Engineer: The target is a DUF2247 family protein from Actinomycetes: MSEDLVKFVLPAEFVLSRAAPTPHDLVYGYQRGWLDDEGAVRVAEAALSMGMNLPDAVEELALLLRDDRYRVAELIRAAAEELSASSAALPSENPPRLWLYLALDWVYEHRADFVEPLEVIEMLYADFDYPAEIEGLVRFMPPPPGEPASGSGIEQRWRSYLSRMAEAYSARRSS

The starting design is a 74-residue minibinder: LRELTPKERRLQAQFFRARDEYFAVMREIIALGGLLKENLTPEIEALHQRVKELNEEFQRFFAMLGGLPAEYRR

Modelled complex:
Amino acid sequence: MSEDLVKFVLPAEFVLSRAAPTPHDLVYGYQRGWLDDEGAVRVAEAALSMGMNLPDAVEELALLLRDDRYRVAELIRAAAEELSASSAALPSENPPRLWLYLALDWVYEHRADFVEPLEVIEMLYADFDYPAEIEGLVRFMPPPPGEPASGSGIEQRWRSYLSRMAEAYSARRSS
Amino acid sequence: LRELTPKERRLQAQFFRARDEYFAVMREIIALGGLLKENLTPEIEALHQRVKELNEEFQRFFAMLGGLPAEYRR
Repeated sequence: MSEDLVKFVLPAEFVLSRAAPTPHDLVYGYQRGWLDDEGAVRVAEAALSMGMNLPDAVEELALLLRDDRYRVAELIRAAAEELSASSAALPSENPPRLWLYLALDWVYEHRADFVEPLEVIEMLYADFDYPAEIEGLVRFMPPPPGEPASGSGIEQRWRSYLSRMAEAYSARRSS
Repeated sequence: LRELTPKERRLQAQFFRARDEYFAVMREIIALGGLLKENLTPEIEALHQRVKELNEEFQRFFAMLGGLPAEYRR
């Protein structure tokens, strides 16, 4: 994949308030730059405390002391290898879908800080390989049949998308 | 999928050319840190204006292409 357009780190507190990332989600998010070293450790800690079945490298990541955090990249690579070697992903797991949601939710919550939040949606659309599920949010794509092309139509569809994803990922946190 | 008419193919080519310019301008905004209001300069403001113009062109191209399947715009 060529270099992503959008580059911001999501705080672990934000991520964990919206979802319960699995080891596959953690590895993907770190490798794409959505989590920094501290965030990776905190997400791994949360996975451990929830009793998830963890690769050895993720369990070690969750237990890292502050002085050993230089090892995060190494442990993520080891976790990726462990996950590839096992039969691993649950049918419902979709790490790109999680991080796209979290990124769009972050931009929505912080939209007042952006020159044009809709441009960021378009960058995410390209970065995540043009996912059909958010085409209705992208200004240069046609609106869904019977819906307005205007910015107010996009904002309503954005809130609707976030609401659906929040419900889906809330259910996973509770299960 | 049906064959596009020569007019439709010209519009499609214009759409792809505009899309490529759009992302080139977006990469330039990113390189300058220009997504955030706190970094806004006249140079960055002009790039965002260009993005807005390109989006208006895209909307006109979509209106002219009507109900063609999305495959023709990817």

How does it sit?

Analyst: The structures and every effect on binding are computed, not measured, and reflect how a structure prediction model judges the interface. The binder's first helix lies against target Leu5, Glu122, Met123 and Ala126. The following loop makes backbone hydrogen bonds with target Asp113 and Val115, and the second helix runs past target Glu119 to Phe140 and Pro142.

Engineer: Binder loop residue Leu35 touches target Phe114, Val120 and Met123, while second-helix Phe58 meets target Phe140. Would L35F/F58V mature affinity?

Analyst: No, it is predicted to erode affinity. Phe35 keeps its backbone hydrogen bond and Met123 but loses Phe114 and Val120. The ring may fit poorly, though either edit could be responsible.

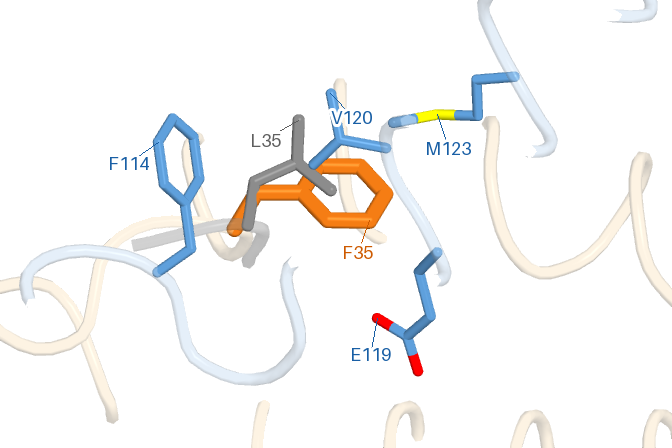
L35F near target Phe114, Glu119, Val120 and Met123, with the old side chain gray, the new one orange and target residues blue. Dashes in these pictures mark polar contacts in a single prediction; the text goes by what most predictions agree on, which may be fewer bonds.

Engineer: On the binder's second helix, His48 touches target Val115 and hydrogen-bonds to Glu119, and Asn55 touches target Arg139. Does H48E/N55S improve on the current lead?

Analyst: No, predicted binding is on a par. Glu48 keeps Val115 but puts a negative charge near Glu119, and Ser55 has no steady contact. The old polar contacts appear dispensable here.

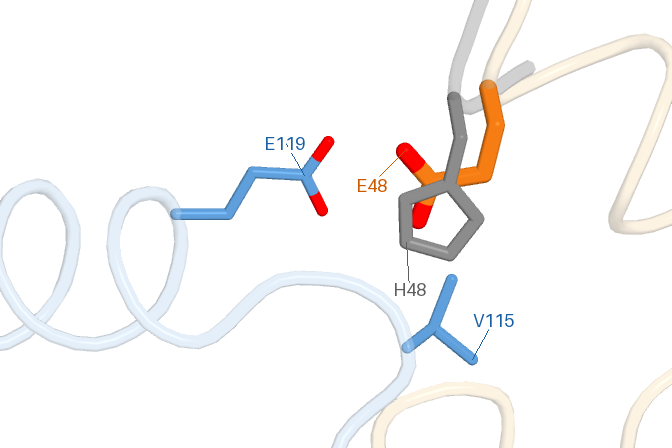
H48E beside target Val115 and Glu119.

Engineer: Binder Arg27, on the first helix, rests on target Leu5, and Leu35 occupies its hydrophobic patch. Would R27E/L35F strengthen the grip?

Analyst: No, the modelled grip weakens. Glu27 still touches Leu5, while Phe35 again loses target Phe114 and Val120. The repetition casts suspicion on L35F without isolating it.

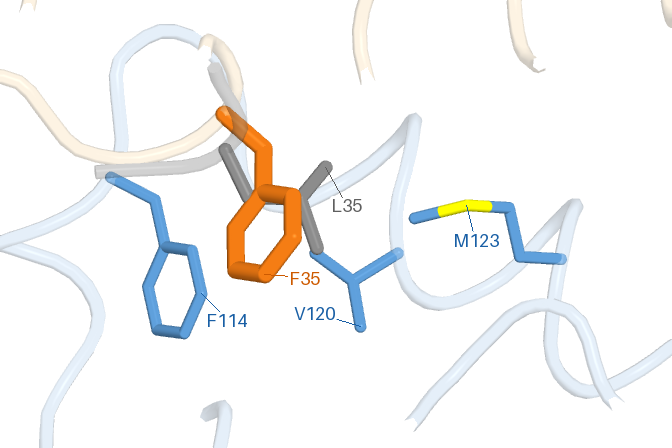
L35F beside target Phe114, Val120 and Met123.

Engineer: On the binder's second helix, Val51 touches target Glu119, and Phe61 has no steady target contact. Where does V51A/F61L land relative to the current lead?

Analyst: Above it in the predictions, so it becomes the current lead. Ala51 only grazes Glu119, Leu61 remains uninvolved, and binder Phe23 gains target Glu122 and Met123. Less bulk may let the helices settle differently.

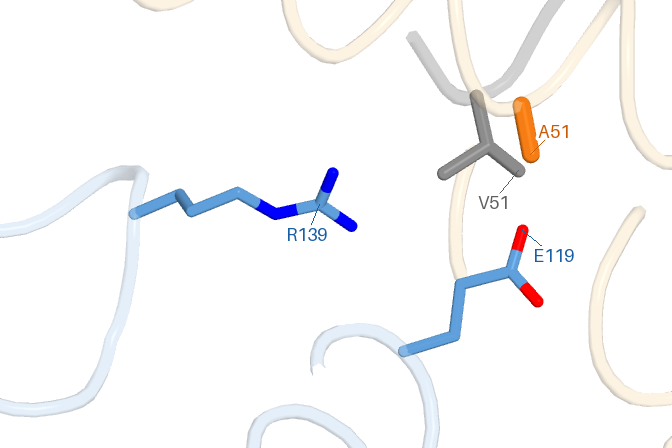
V51A near target Glu119 and Arg139.

Engineer: Binder Phe62, on the second helix, now touches target Pro142 and Pro143, and tail residue Arg73 touches target Met141 and Pro142. Is F62Q/R73F affinity-maturing?

Analyst: Yes, predicted affinity rises, and both edits carry forward. Gln62 keeps Pro142 and hydrogen-bonds to the backbone of target Phe140. Phe73 keeps the same nonpolar partners, which may suit it better than arginine.

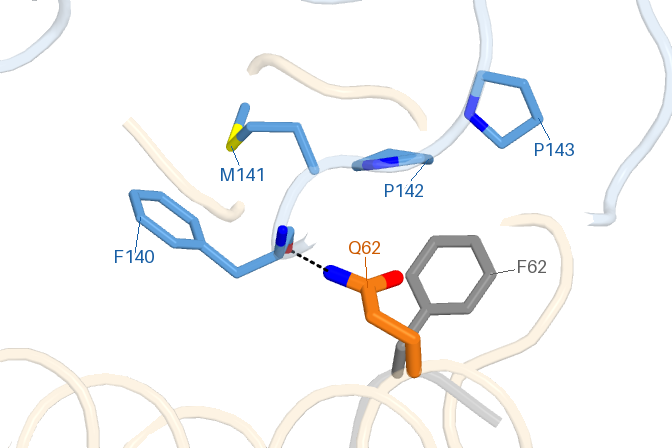
F62Q beside target Phe140, Met141, Pro142 and Pro143.

Engineer: Binder Phe23, on the first helix, contacts target Leu5, Glu122, Met123, Ala126 and Phe140. Loop residue Leu36 meets target Asp113 and Phe114. Does F23L/L36I improve binding?

Analyst: No, computed binding declines. Leu23 retains only Ala126, and Ile36 only Phe114. Losing the ring's reach with nothing to compensate is a plausible cause.

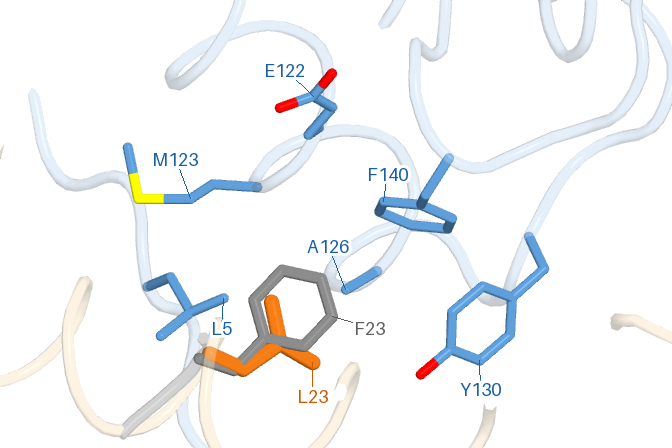
F23L among target Leu5, Glu122, Met123, Ala126 and Phe140.

Engineer: Binder Tyr22, on the first helix, hydrogen-bonds to target Glu122 and Arg139. In the loop, Lys37 lies along target Ala112 to Val115, and Leu40 brushes Val115. Would Y22F/K37L/L40V tighten the grip?

Analyst: No, predicted binding stays roughly where it was. Phe22 loses the hydroxyl's bonds. Leu37 loses the bond to Ala112 but keeps its packing and its backbone bond to target Asp113, which may matter more.

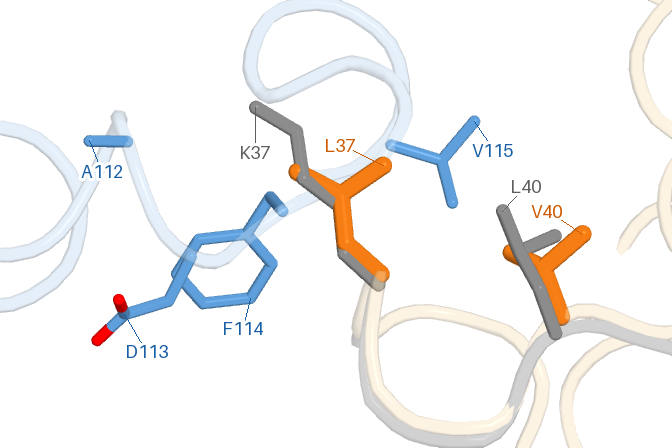
K37L/L40V along target Ala112, Asp113, Phe114 and Val115.

Engineer: Binder Ile30, on the first helix, touches target Leu5 and Met123. Phe58 meets target Phe140, and Phe73 target Met141 and Pro142. Where does I30F/F58A/F73L land?

Analyst: Above the current lead by prediction, and it takes over. Phe30 reaches target Val6 and Lys7, while Ala58 and Leu73 keep their partners. Binder Arg27 gains a hydrogen bond to target Glu3's backbone, and Asn55 one to target Glu122, though binder Gln62 loses its bond. Engaging the target's N-terminus may help, but no edit earns sole credit.

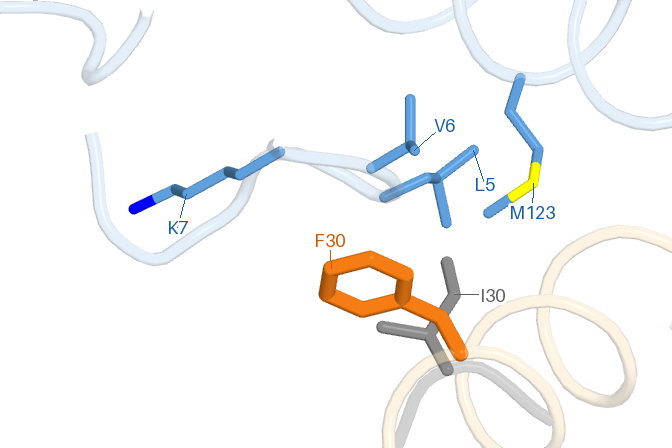
I30F near target Leu5, Val6, Lys7 and Met123.

Engineer: Binder Tyr22 still bonds to target Glu122 and Arg139, and Leu35 contacts target Phe114, Val120 and Met123. Would Y22F/L35S mature affinity?

Analyst: No, expected affinity stays flat. Phe22 trades hydrogen bonds for packing. Ser35 keeps Phe114 and the backbone bond to target Val115, suggesting this position tolerates shrinking better than enlargement.

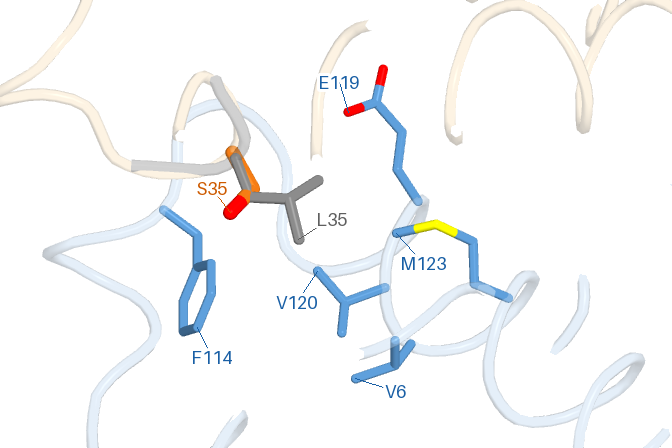
L35S near target Phe114, Val120 and Met123.

Engineer: Binder Phe23 spans target Leu5, Glu122, Ala126 and Phe140, Phe30 touches target Val6 and Lys7, and second-helix Gln59 meets target Arg139 and Phe140. Does F23I/F30W/Q59Y bind better?

Analyst: No, modelled binding is comparable. Ile23 keeps only Ala126, Trp30 adds target Asp4 and Met123, and Tyr59 touches target Phe140 and Ala149. Gains may offset losses.

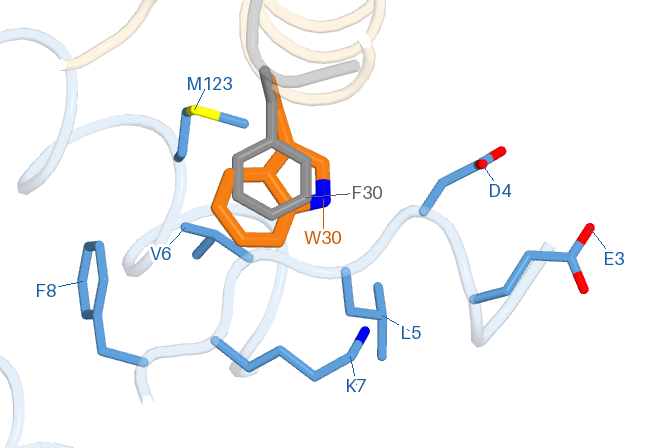
F30W near target Asp4, Val6, Lys7 and Met123.

Engineer: Binder Phe23 has those same partners, Ala58 touches target Phe140, and tail residue Ala70 touches target Pro142. Would F23M/A58Y/A70I strengthen the hold?

Analyst: No, it is predicted to weaken. Met23 loses target Glu122, Tyr58 keeps Phe140, and Ile70 adds target Glu135 and Met141. Binder Phe15 and Arg19 both lose Phe140, perhaps because tyrosine crowds that area.

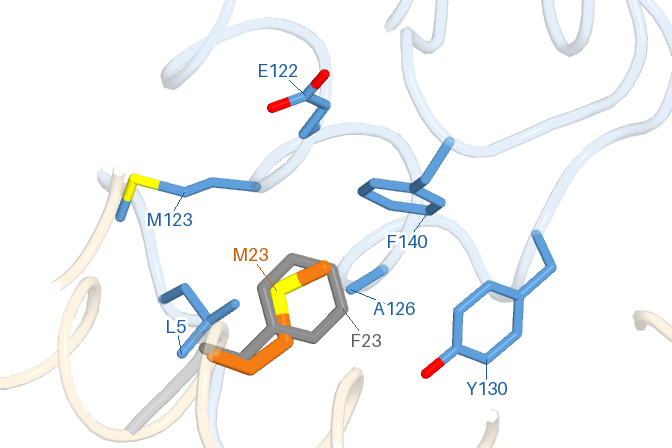
F23M among target Leu5, Glu122, Ala126 and Phe140.

Engineer: Binder Arg27 bonds to the backbone of target Glu3 and Asp4, and His48 to target Glu119. Terminal Arg74 touches target Tyr130 and Ala132 and salt-bridges Glu135. Where does R27I/H48L/R74Y land?

Analyst: Below the current lead, as computed. Ile27 and Leu48 retain packing without hydrogen bonds, while Tyr74 hydrogen-bonds to Glu135 and touches target Met141. Since losing the His48 bond is tolerated in an earlier candidate, the arginines seem the likelier loss.

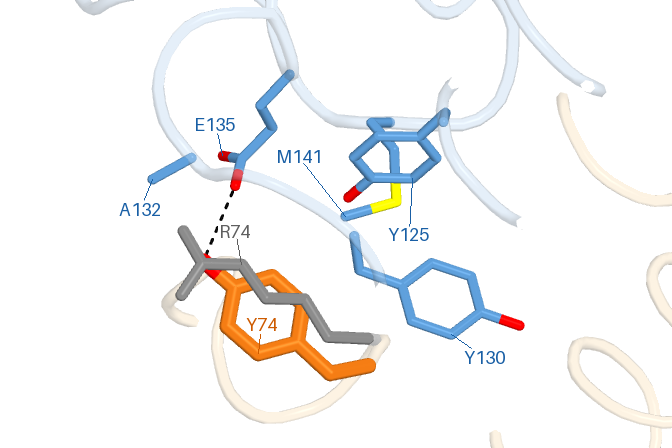
R74Y near target Tyr130, Ala132, Glu135 and Met141.

Engineer: Binder His48 contacts target Val115 and Glu119, and Leu73 target Met141 and Pro142. Would H48Q/L73F count as affinity-maturing?

Analyst: No, predicted affinity is about level. Gln48 reproduces the hydrogen bond and Phe73 the packing, so both look like workable substitutes.

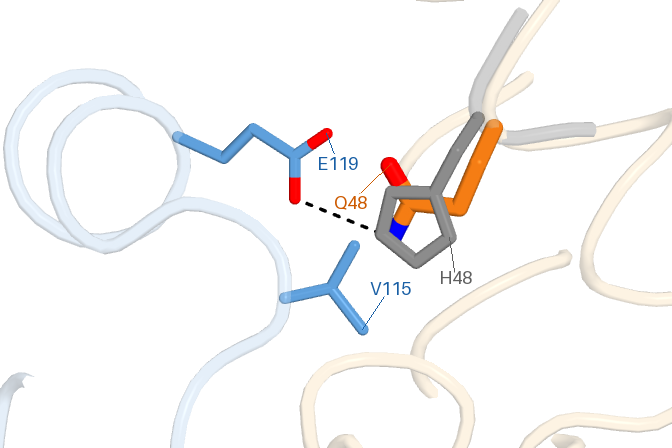
H48Q beside target Val115 and Glu119.

Engineer: Binder Tyr22, Ala58 and Gln62 all touch target Phe140. Does Y22L/A58K/Q62R improve on the current lead?

Analyst: No, predicted binding declines, and the pose changes. Leu22 meets target Leu48, while Lys58 and Arg62 form salt bridges with target Glu59 and Asp56, respectively. Long, positive side chains may suit the original Phe140 patch poorly.

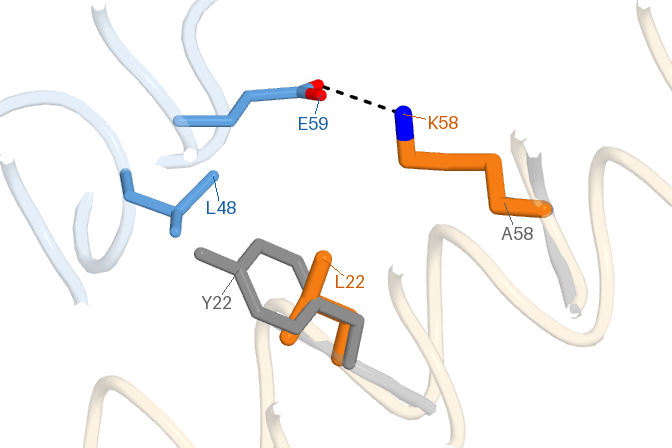
Y22L/A58K near target Leu48 and Glu59, with the old binder laid onto the new pose.

Engineer: In the binder's loop, Leu36 touches target Asp113 and Phe114, and Thr41 has no consistent partner. Would L36K/T41S strengthen the grip?

Analyst: No, modelled binding hardly moves. Lys36 keeps both partners, probably through its hydrocarbon stem, and Ser41 stays uninvolved.

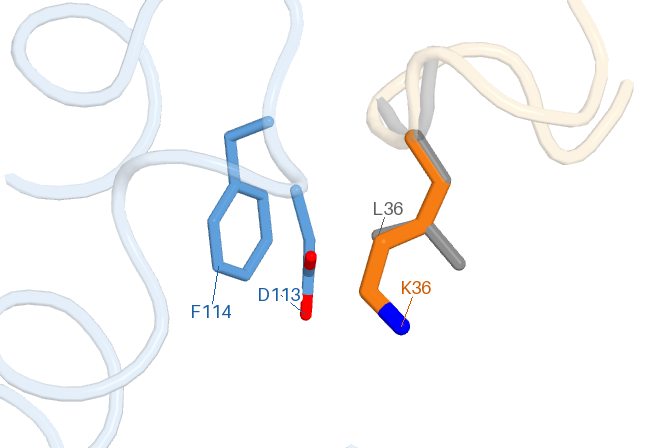
L36K beside target Asp113 and Phe114.

Engineer: Binder Phe30 touches target Val6 and Lys7, Asn55 bonds to target Glu122, and Leu73 covers target Met141 and Pro142. Where does F30V/N55S/L73F land?

Analyst: On par, by prediction. Val30 shifts to target Met123, Ser55 only skims target Arg139, and Phe73 keeps its partners. Neither the ring at 30 nor the Asn55 bond seems essential.

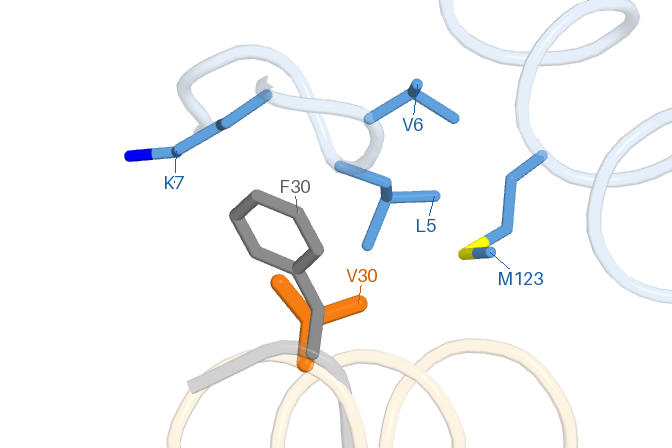
F30V near target Leu5, Val6, Lys7 and Met123.

Engineer: Binder Tyr22 bonds to target Glu122 and Arg139, first-helix Met26 touches target Glu119 and Met123, and Gln59 meets target Arg139 and Phe140. Would Y22K/M26E/Q59I mature affinity?

Analyst: No, computed affinity stays flat. Lys22 salt-bridges Glu122 but sits near positive Arg139, Glu26 approaches both glutamates, and Ile59 keeps its partners. Attraction and repulsion may roughly cancel.

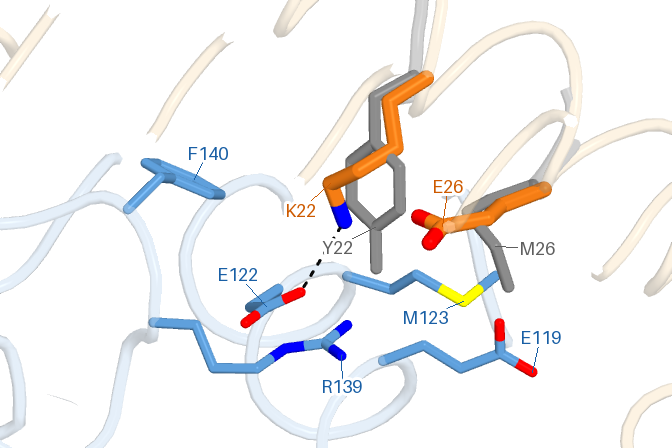
Y22K/M26E near target Glu119, Glu122, Met123, Arg139 and Phe140.

Engineer: Which candidate is best overall?

Analyst: The one carrying I30F/V51A/F58A/F61L/F62Q/R73L relative to the start. It is predicted to bind far better, with a confidently modelled interface: LRELTPKERRLQAQFFRARDEYFAVMREIFALGGLLKENLTPEIEALHQRAKELNEEAQRLQAMLGGLPAEYLR

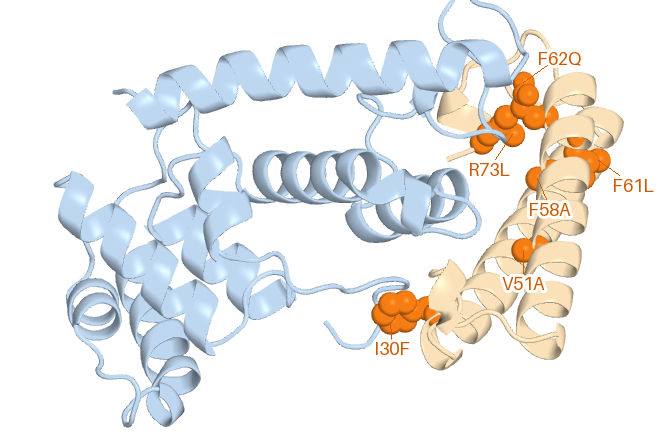
The whole final complex, with the target pale blue, the binder pale orange and side chains that differ from the start as orange spheres.

Engineer: What does this target want from a binder?

Analyst: Because the edits come in groups, preferences at single positions are inferences. On the binder's first helix, the predictions favor Phe23 bridging target Leu5, Ala126 and Phe140, Arg27 reaching the target's N-terminal backbone, and a hydrophobic residue at 30. Binder positions 35 and 37 pair backbones with target Val115 and Asp113, with some freedom in their side chains.

Further along the binder, they favor small residues at 51 and 58, glutamine at 62, leucine or phenylalanine at 73 against target Met141 and Pro142, and Arg74 beside target Glu135. They disfavor phenylalanine at 35, replacing Phe23 without compensating contacts, stripping the arginines at 27 and 74, and adding bulk or positive charge at 58 and 62 around target Phe140.